Nanobody substitutions at the interface with a bacterial CENP-V/GFA domain-containing protein

The surface that the nanobody covered on its target, a bacterial CENP-V/GFA domain-containing protein, was made up of strands and loops and included the N-terminus of the modelled chain. It presented a mixture of hydrophobic side chains, charged side chains and exposed backbone. All structures and binding effects described here were predicted by computation, and none was measured.

Target sequence: MRTGKIIDIHCRCGYKLFRYFKAGKGRLLKCLISRLTDDFVGLTGAETFSRPMCPQCGKELGIIMMIHGEPALKLNQGTIESIRL

Starting nanobody sequence: EVQLVESGGGLVQPGGSLTLSCAASGFTGRVLLMAWYRQAPGKKRELVAGITSEGETVYMDSVKGRFTISRDNAKNSVYLQMNSLRAEDTAVYYCARIERSGGRIPRVLVSWGQGTLVTVSS

The two are predicted to dock like this:
Amino acid sequence: MRTGKIIDIHCRCGYKLFRYFKAGKGRLLKCLISRLTDDFVGLTGAETFSRPMCPQCGKELGIIMMIHGEPALKLNQGTIESIRL
Amino acid sequence: EVQLVESGGGLVQPGGSLTLSCAASGFTGRVLLMAWYRQAPGKKRELVAGITSEGETVYMDSVKGRFTISRDNAKNSVYLQMNSLRAEDTAVYYCARIERSGGRIPRVLVSWGQGTLVTVSS
């Protein structure tokens, strides 16, 4: 049985954006929308190619795109801060 | 229309066990994730456990080692085995099914069950 981890993703401004079911190690570049366990932005149901923004500071978080047949947020690394435990 | 029916809730003493079941029907998309959430009175709903279509699992820290999520694809069902139950596990438990919709611009769709009450009390 393979076990993932729940991580928190923050905007650089400090706003908690969502929690994510992460498999494996390494830098997080794209987040599958199906694996958001908490969504403080409204990413669930977002249209492909939309560009969601941080609710607090208004900066662009990334773009919704398709990866292996499912929606994902390609993270804007300039806006997204490291995961806090 | 997707319908999710939970069962298996009830009253149990601390240290006891319950198995929750969730049967899905009417689905129209590709399943990506099935999950159990819970909501205690006055608290926000929280993820308890999830299982992907590939069998990867996740658990909230407080239930690791006590709860086990599993699925039966032939019956379109997901289960939550709950052992060593504690008073703080008292909540309404909800089954969630996360699908990818069909069509040219697929979306993530979330369906919820009606909930099943688990009460852990002496």

Residues were numbered sequentially along each chain, without an antibody numbering scheme. Each mutant was built on, and compared with, the best design so far, termed the baseline.

1. Leu32 to Ile, in the binder's CDR1, was predicted to be highly unfavorable. The leucine had rested against target Ser34 and Glu70, whereas the mutant could not be placed reliably on the target. Isoleucine is similarly hydrophobic but branches closer to the backbone, a shape this loop may have accommodated poorly. The starting design remained the baseline.

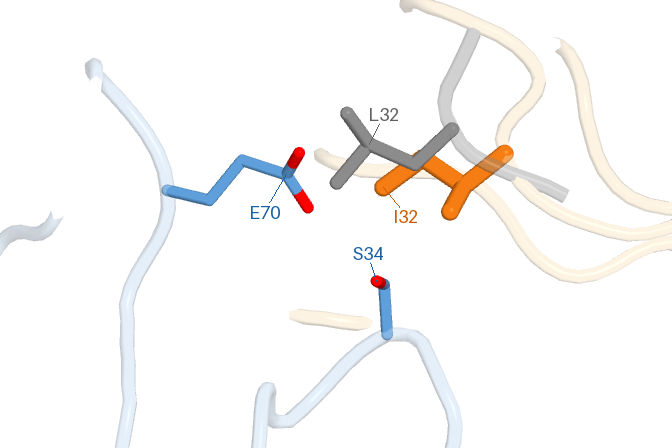
Binder Leu32 to Ile beside target Ser34 and Glu70, with the old side chain in gray, the new one in orange and target residues in blue. These views use one predicted model apiece and draw its polar contacts as dashes; some don't hold up in repeat predictions, and the text doesn't count them.

2. Arg100 to Lys, in CDR3, gave what was expected to be a far poorer binder than the baseline. The arginine had lain against target Gly69 and hydrogen-bonded to its backbone. Lysine yielded no dependable model of the complex, suggesting that positive charge alone did not satisfy this position, and it was discarded.

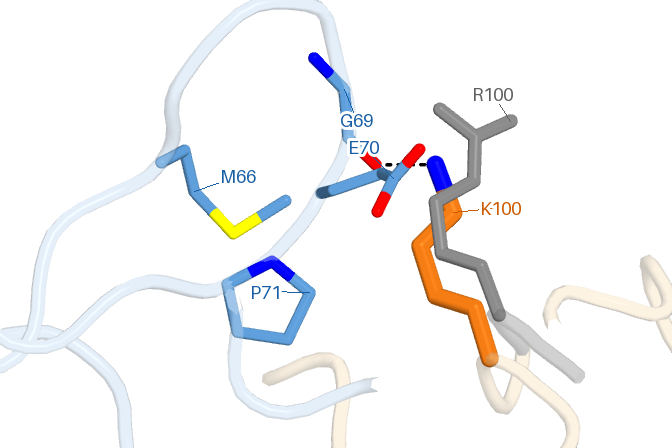
Binder Arg100 to Lys near target Met66, Gly69, Glu70 and Pro71.

3. The Arg107 to Tyr mutant, also in CDR3, was predicted to engage the target much less strongly than the baseline did. Arginine had formed a salt bridge with target Glu47 and a hydrogen bond to the backbone of target Gly45. The mutant's binding geometry was uncertain, so the loss of these contacts could not be separated from a possible misfit of the rigid ring. Arginine was retained.

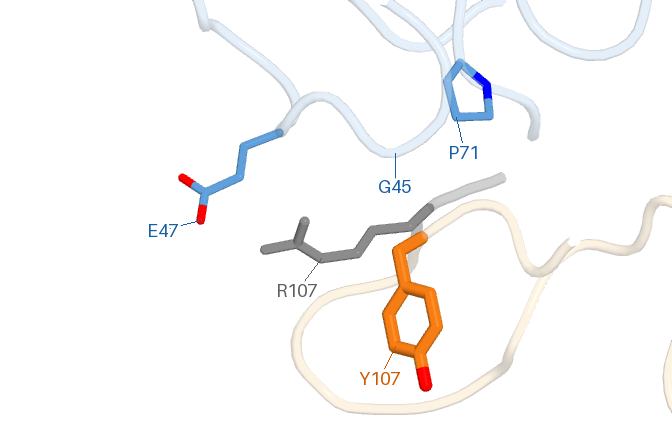
Binder Arg107 to Tyr, overlaid on the baseline pose, with target Gly45, Glu47 and Pro71.

4. For Arg100 to Leu, the result was that predicted binding improved. This CDR3 position gave up its hydrogen bond and packing at target Gly69 and settled against target Pro71. A branched aliphatic side chain plausibly suited the nonpolar proline ring better than arginine or lysine did. The mutant became the baseline.

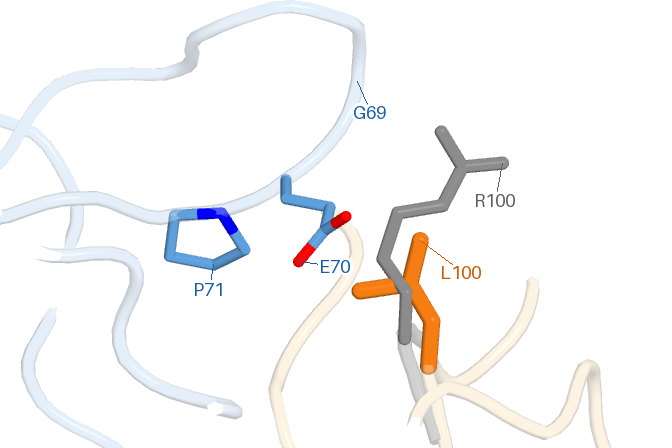
Binder Arg100 to Leu beside target Gly69, Glu70 and Pro71.

5. With Ile98 to Lys, in CDR3, computed binding went up. Lysine preserved isoleucine's contact with target Ser34 and added hydrogen bonds to the backbone of target Ser34 and Leu36, presumably because its amine could serve carbonyls that a hydrocarbon could not. Elsewhere, binder Leu33 met target Arg35, and binder Thr57 hydrogen-bonded to target Thr3. Lys98 was carried forward.

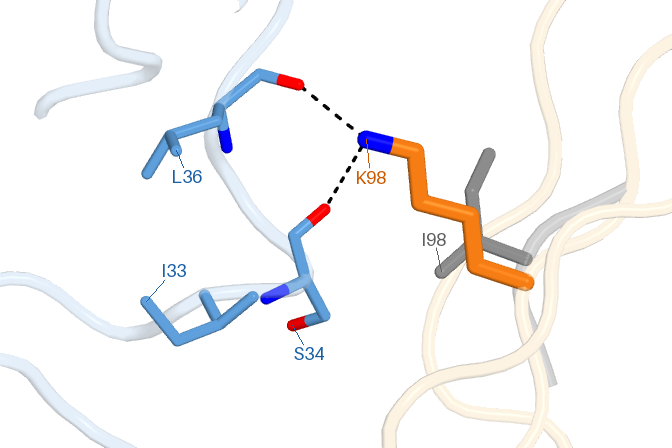
Binder Ile98 to Lys with target Ile33, Ser34 and Leu36.

6. In terms of predicted binding, the Leu32 to Lys mutant was essentially unchanged. The CDR1 lysine still lay against target Ser34 and now formed a salt bridge with target Glu70. Contacts shifted elsewhere: binder Val108 reached target Thr44, for example, while binder Leu33 left target Arg35. Such exchanges, or the cost of desolvating the charges, may have offset the new ion pair. Leu32 was kept.

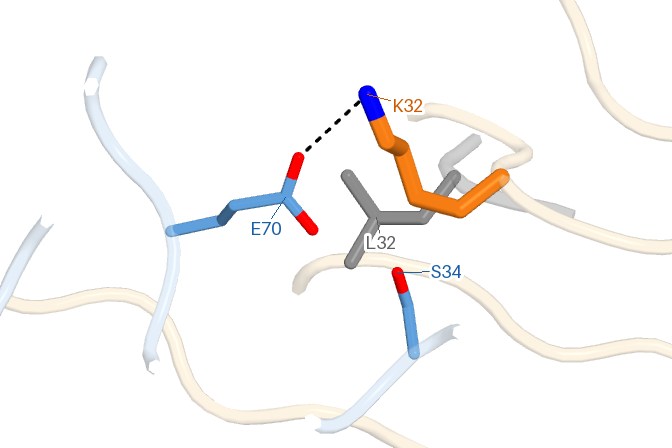
Binder Leu32 to Lys beside target Ser34 and Glu70.

7. Glu54 to Gln together with Glu56 to Asp, both in CDR2, was predicted to be favorable. Both glutamates had formed salt bridges with target Arg35. Gln54 hydrogen-bonded to that arginine instead, while Asp56 stayed against target Ala23 and engaged target Arg2 through packing, a salt bridge and a hydrogen bond to its backbone. Sharing the polar contacts between the arginines may have relieved crowding of negative charge, although neither substitution was tested alone. Both entered the baseline.

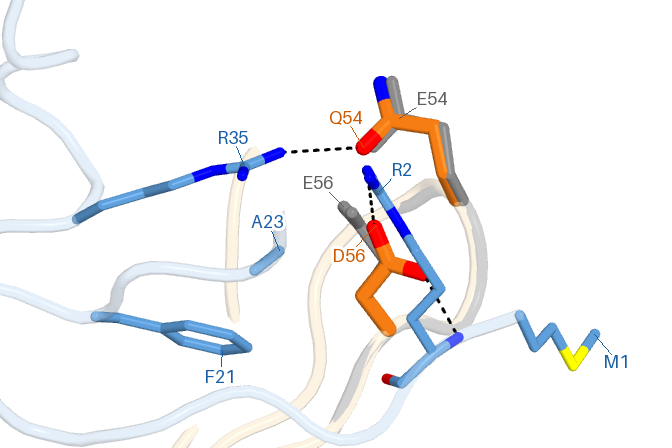
Binder Glu54 to Gln and Glu56 to Asp near target Arg2, Phe21, Ala23 and Arg35.

8. Leu32 to Lys in CDR1, combined with Asp56 to Tyr in CDR2, gave a binder expected to be on par with the baseline. Lys32 again paired with target Glu70. Tyr56 lost the salt bridge to target Arg2 but still hydrogen-bonded to that residue, and its ring reached target Phe21. Losses elsewhere, including the contact of binder Leu100 with target Pro71, may have balanced the gains. Neither substitution was adopted.

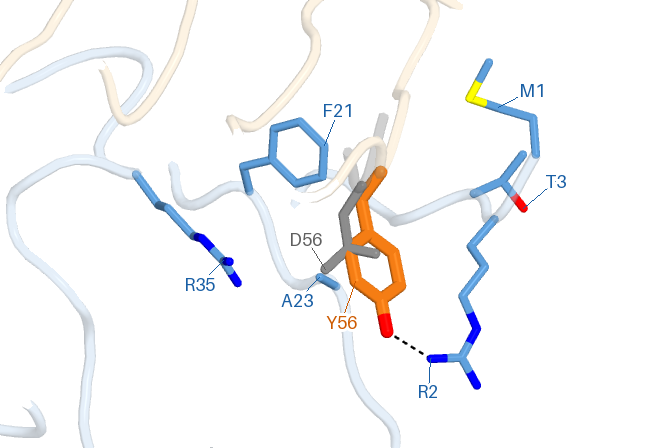
Binder Asp56 to Tyr among target Arg2, Phe21, Ala23 and Arg35.

9. The Thr52 to Pro mutant, in CDR2, was predicted to engage the target less strongly than the baseline did. Threonine had leaned on target Phe21, whereas proline contacted target Arg35, and the binder's framework Leu47 parted from target Ile6. Proline restricts the backbone and lacks an amide hydrogen, so it may have distorted the loop. Thr52 stayed.

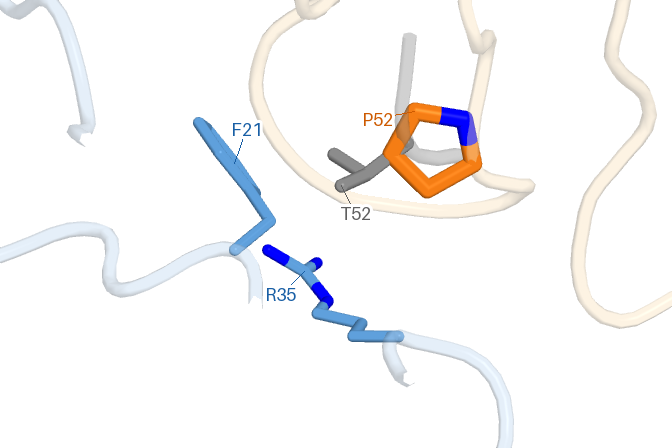
Binder Thr52 to Pro with target Phe21 and Arg35.

10. For Arg107 to Thr, modelled binding held steady. Threonine maintained the CDR3 contact with target Gly45 but gave up the salt bridge to target Glu47, which thus appeared dispensable in this baseline. The earlier tyrosine result may therefore have reflected ring bulk or the different background. The baseline was unchanged.

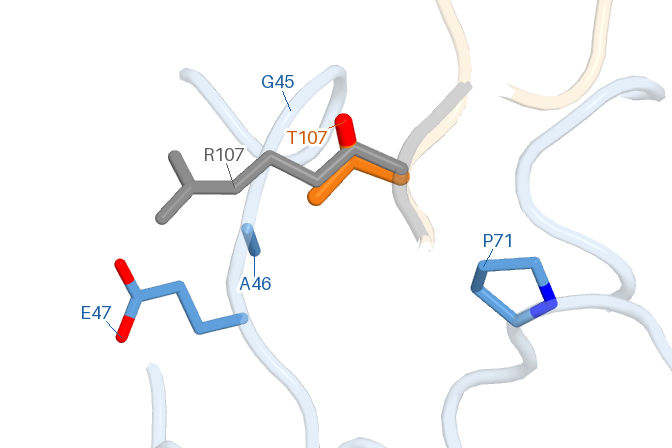
Binder Arg107 to Thr near target Gly45, Ala46, Glu47 and Pro71.

11. With Thr57 to Ile, in CDR2, predicted binding stayed about where it was. The main chain still hydrogen-bonded to the backbone of target Arg2 and Gly4, a pairing that probably depended little on the side chain. Isoleucine added contact with target Met1, and target Arg35 exchanged its hydrogen bond with binder Gln54 for a salt bridge with binder Asp56. Threonine was retained.

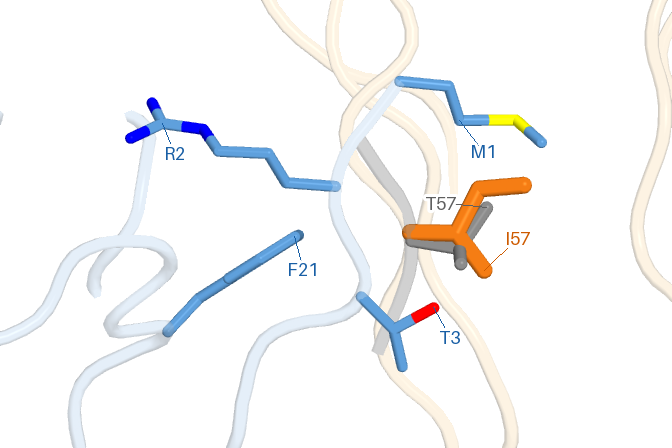
Binder Thr57 to Ile beside target Met1, Arg2, Thr3 and Phe21.

12. In computed binding, the Gly55 to Arg mutant was comparable to the baseline. The CDR2 glycine had only grazed target Met1, while arginine lay against it. Chain termini are often mobile, which could explain why the fuller contact brought no clear benefit. The substitution was set aside.

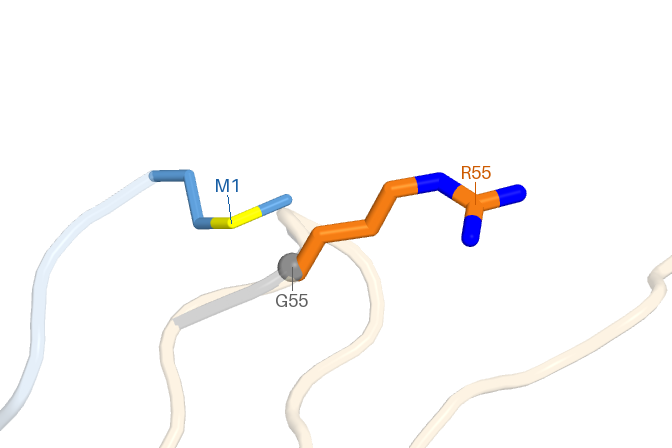
Binder Gly55 to Arg next to target Met1.

13. Gly55 to Lys had no appreciable predicted effect. Like arginine, lysine extended from CDR2 to rest on target Met1, suggesting that there was room for a long cationic side chain but little to gain from one. Gly55 remained.

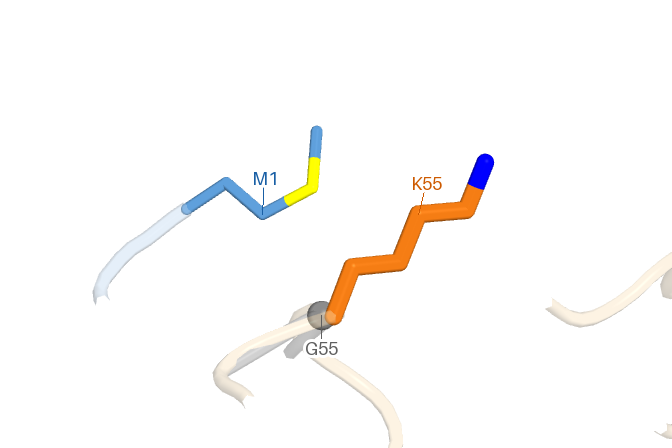
Binder Gly55 to Lys next to target Met1.

14. Arg107 to Lys gave a binder expected to roughly match the baseline. The shorter CDR3 side chain lost the salt bridge and only brushed target Gly45, Glu47 and Pro71. As with threonine, this implied that the ion pair contributed little here. Arg107 was kept.

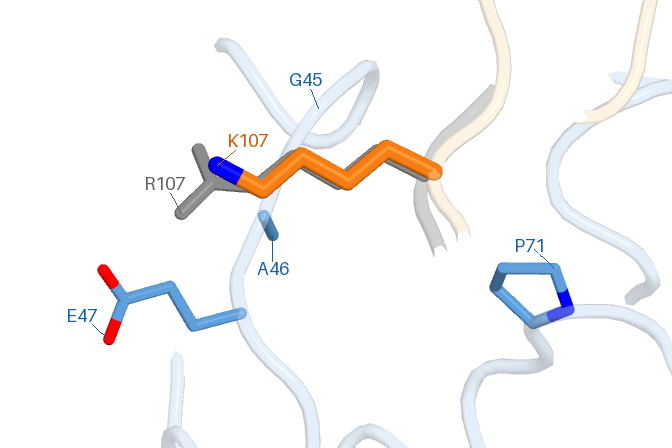
Binder Arg107 to Lys near target Gly45, Ala46, Glu47 and Pro71.

15. The mutant combining Val58 to Asn in CDR2 with Lys98 to Tyr in CDR3 was predicted to engage the target far less strongly than the baseline did. Valine had nestled among target Gly4, Lys5, Ile6 and Phe21, and lysine had bonded to the backbone of target Ser34 and Leu36. No trustworthy arrangement emerged for the mutant, which was rejected. A polar amide on a largely nonpolar patch, a ring in place of the amine, or both could have been responsible.

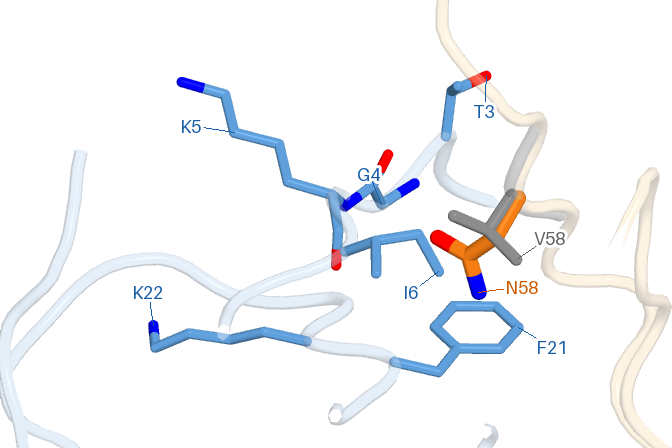
Binder Val58 to Asn, overlaid on the baseline pose, with target Gly4, Lys5, Ile6 and Phe21.

16. For Val58 to Leu, predicted binding deteriorated. Leucine still touched target Ile6 and Phe21 but no longer lay against target Gly4 and Lys5. Hydrophobicity alone seemed insufficient, and the more compact valine probably let CDR2 sit closer to this stretch of the target. Val58 was retained.

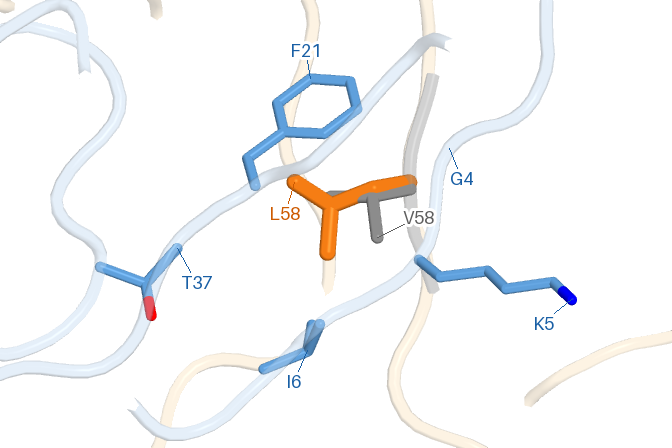
Binder Val58 to Leu among target Gly4, Lys5, Ile6, Phe21 and Thr37.

The best design overall was mutant 7, which carried Glu54 to Gln, Glu56 to Asp, Ile98 to Lys and Arg100 to Leu. Its interface was modelled with confidence, and it was predicted to bind far better than the starting nanobody.

Final sequence: EVQLVESGGGLVQPGGSLTLSCAASGFTGRVLLMAWYRQAPGKKRELVAGITSQGDTVYMDSVKGRFTISRDNAKNSVYLQMNSLRAEDTAVYYCARKELSGGRIPRVLVSWGQGTLVTVSS

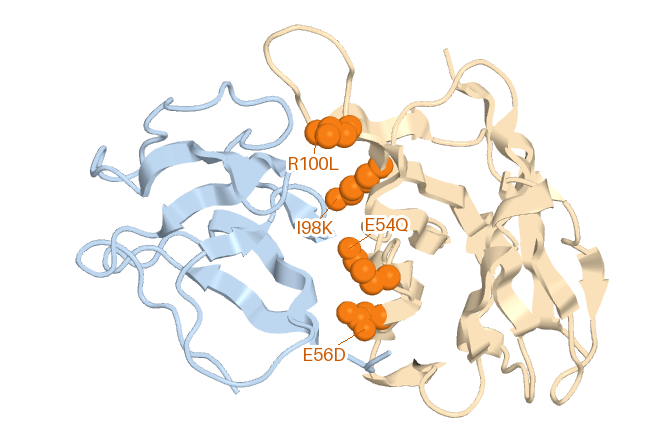
The final complex, with the target in pale blue, the binder in pale orange and the side chains that differ from the start as orange spheres.

Taken together, the predictions favored a CDR2 that paired its backbone at position 57 with the target's N-terminal segment and set compact Val58 against target Ile6 and Phe21, with Thr52 also on that ring. Neutral Gln54 and acidic Asp56 were preferred as a pair, facing target Arg35 and Arg2. In CDR3, the predictions favored a long hydrogen-bond donor, Lys98, for the backbone of target Ser34 and Leu36, and aliphatic Leu100 for target Pro71. Binder Leu33, Tyr37, Leu47, Pro106 and Val108 also lined the interface but were never varied.

Extra contact with target Met1 or a salt bridge to target Glu70 offered no clear predicted advantage, and binder position 107 tolerated threonine or lysine. The predictions argued against isoleucine at binder position 32, proline at 52, leucine at 58, lysine at 100, tyrosine at 107, and the combination of Asn58 with Tyr98.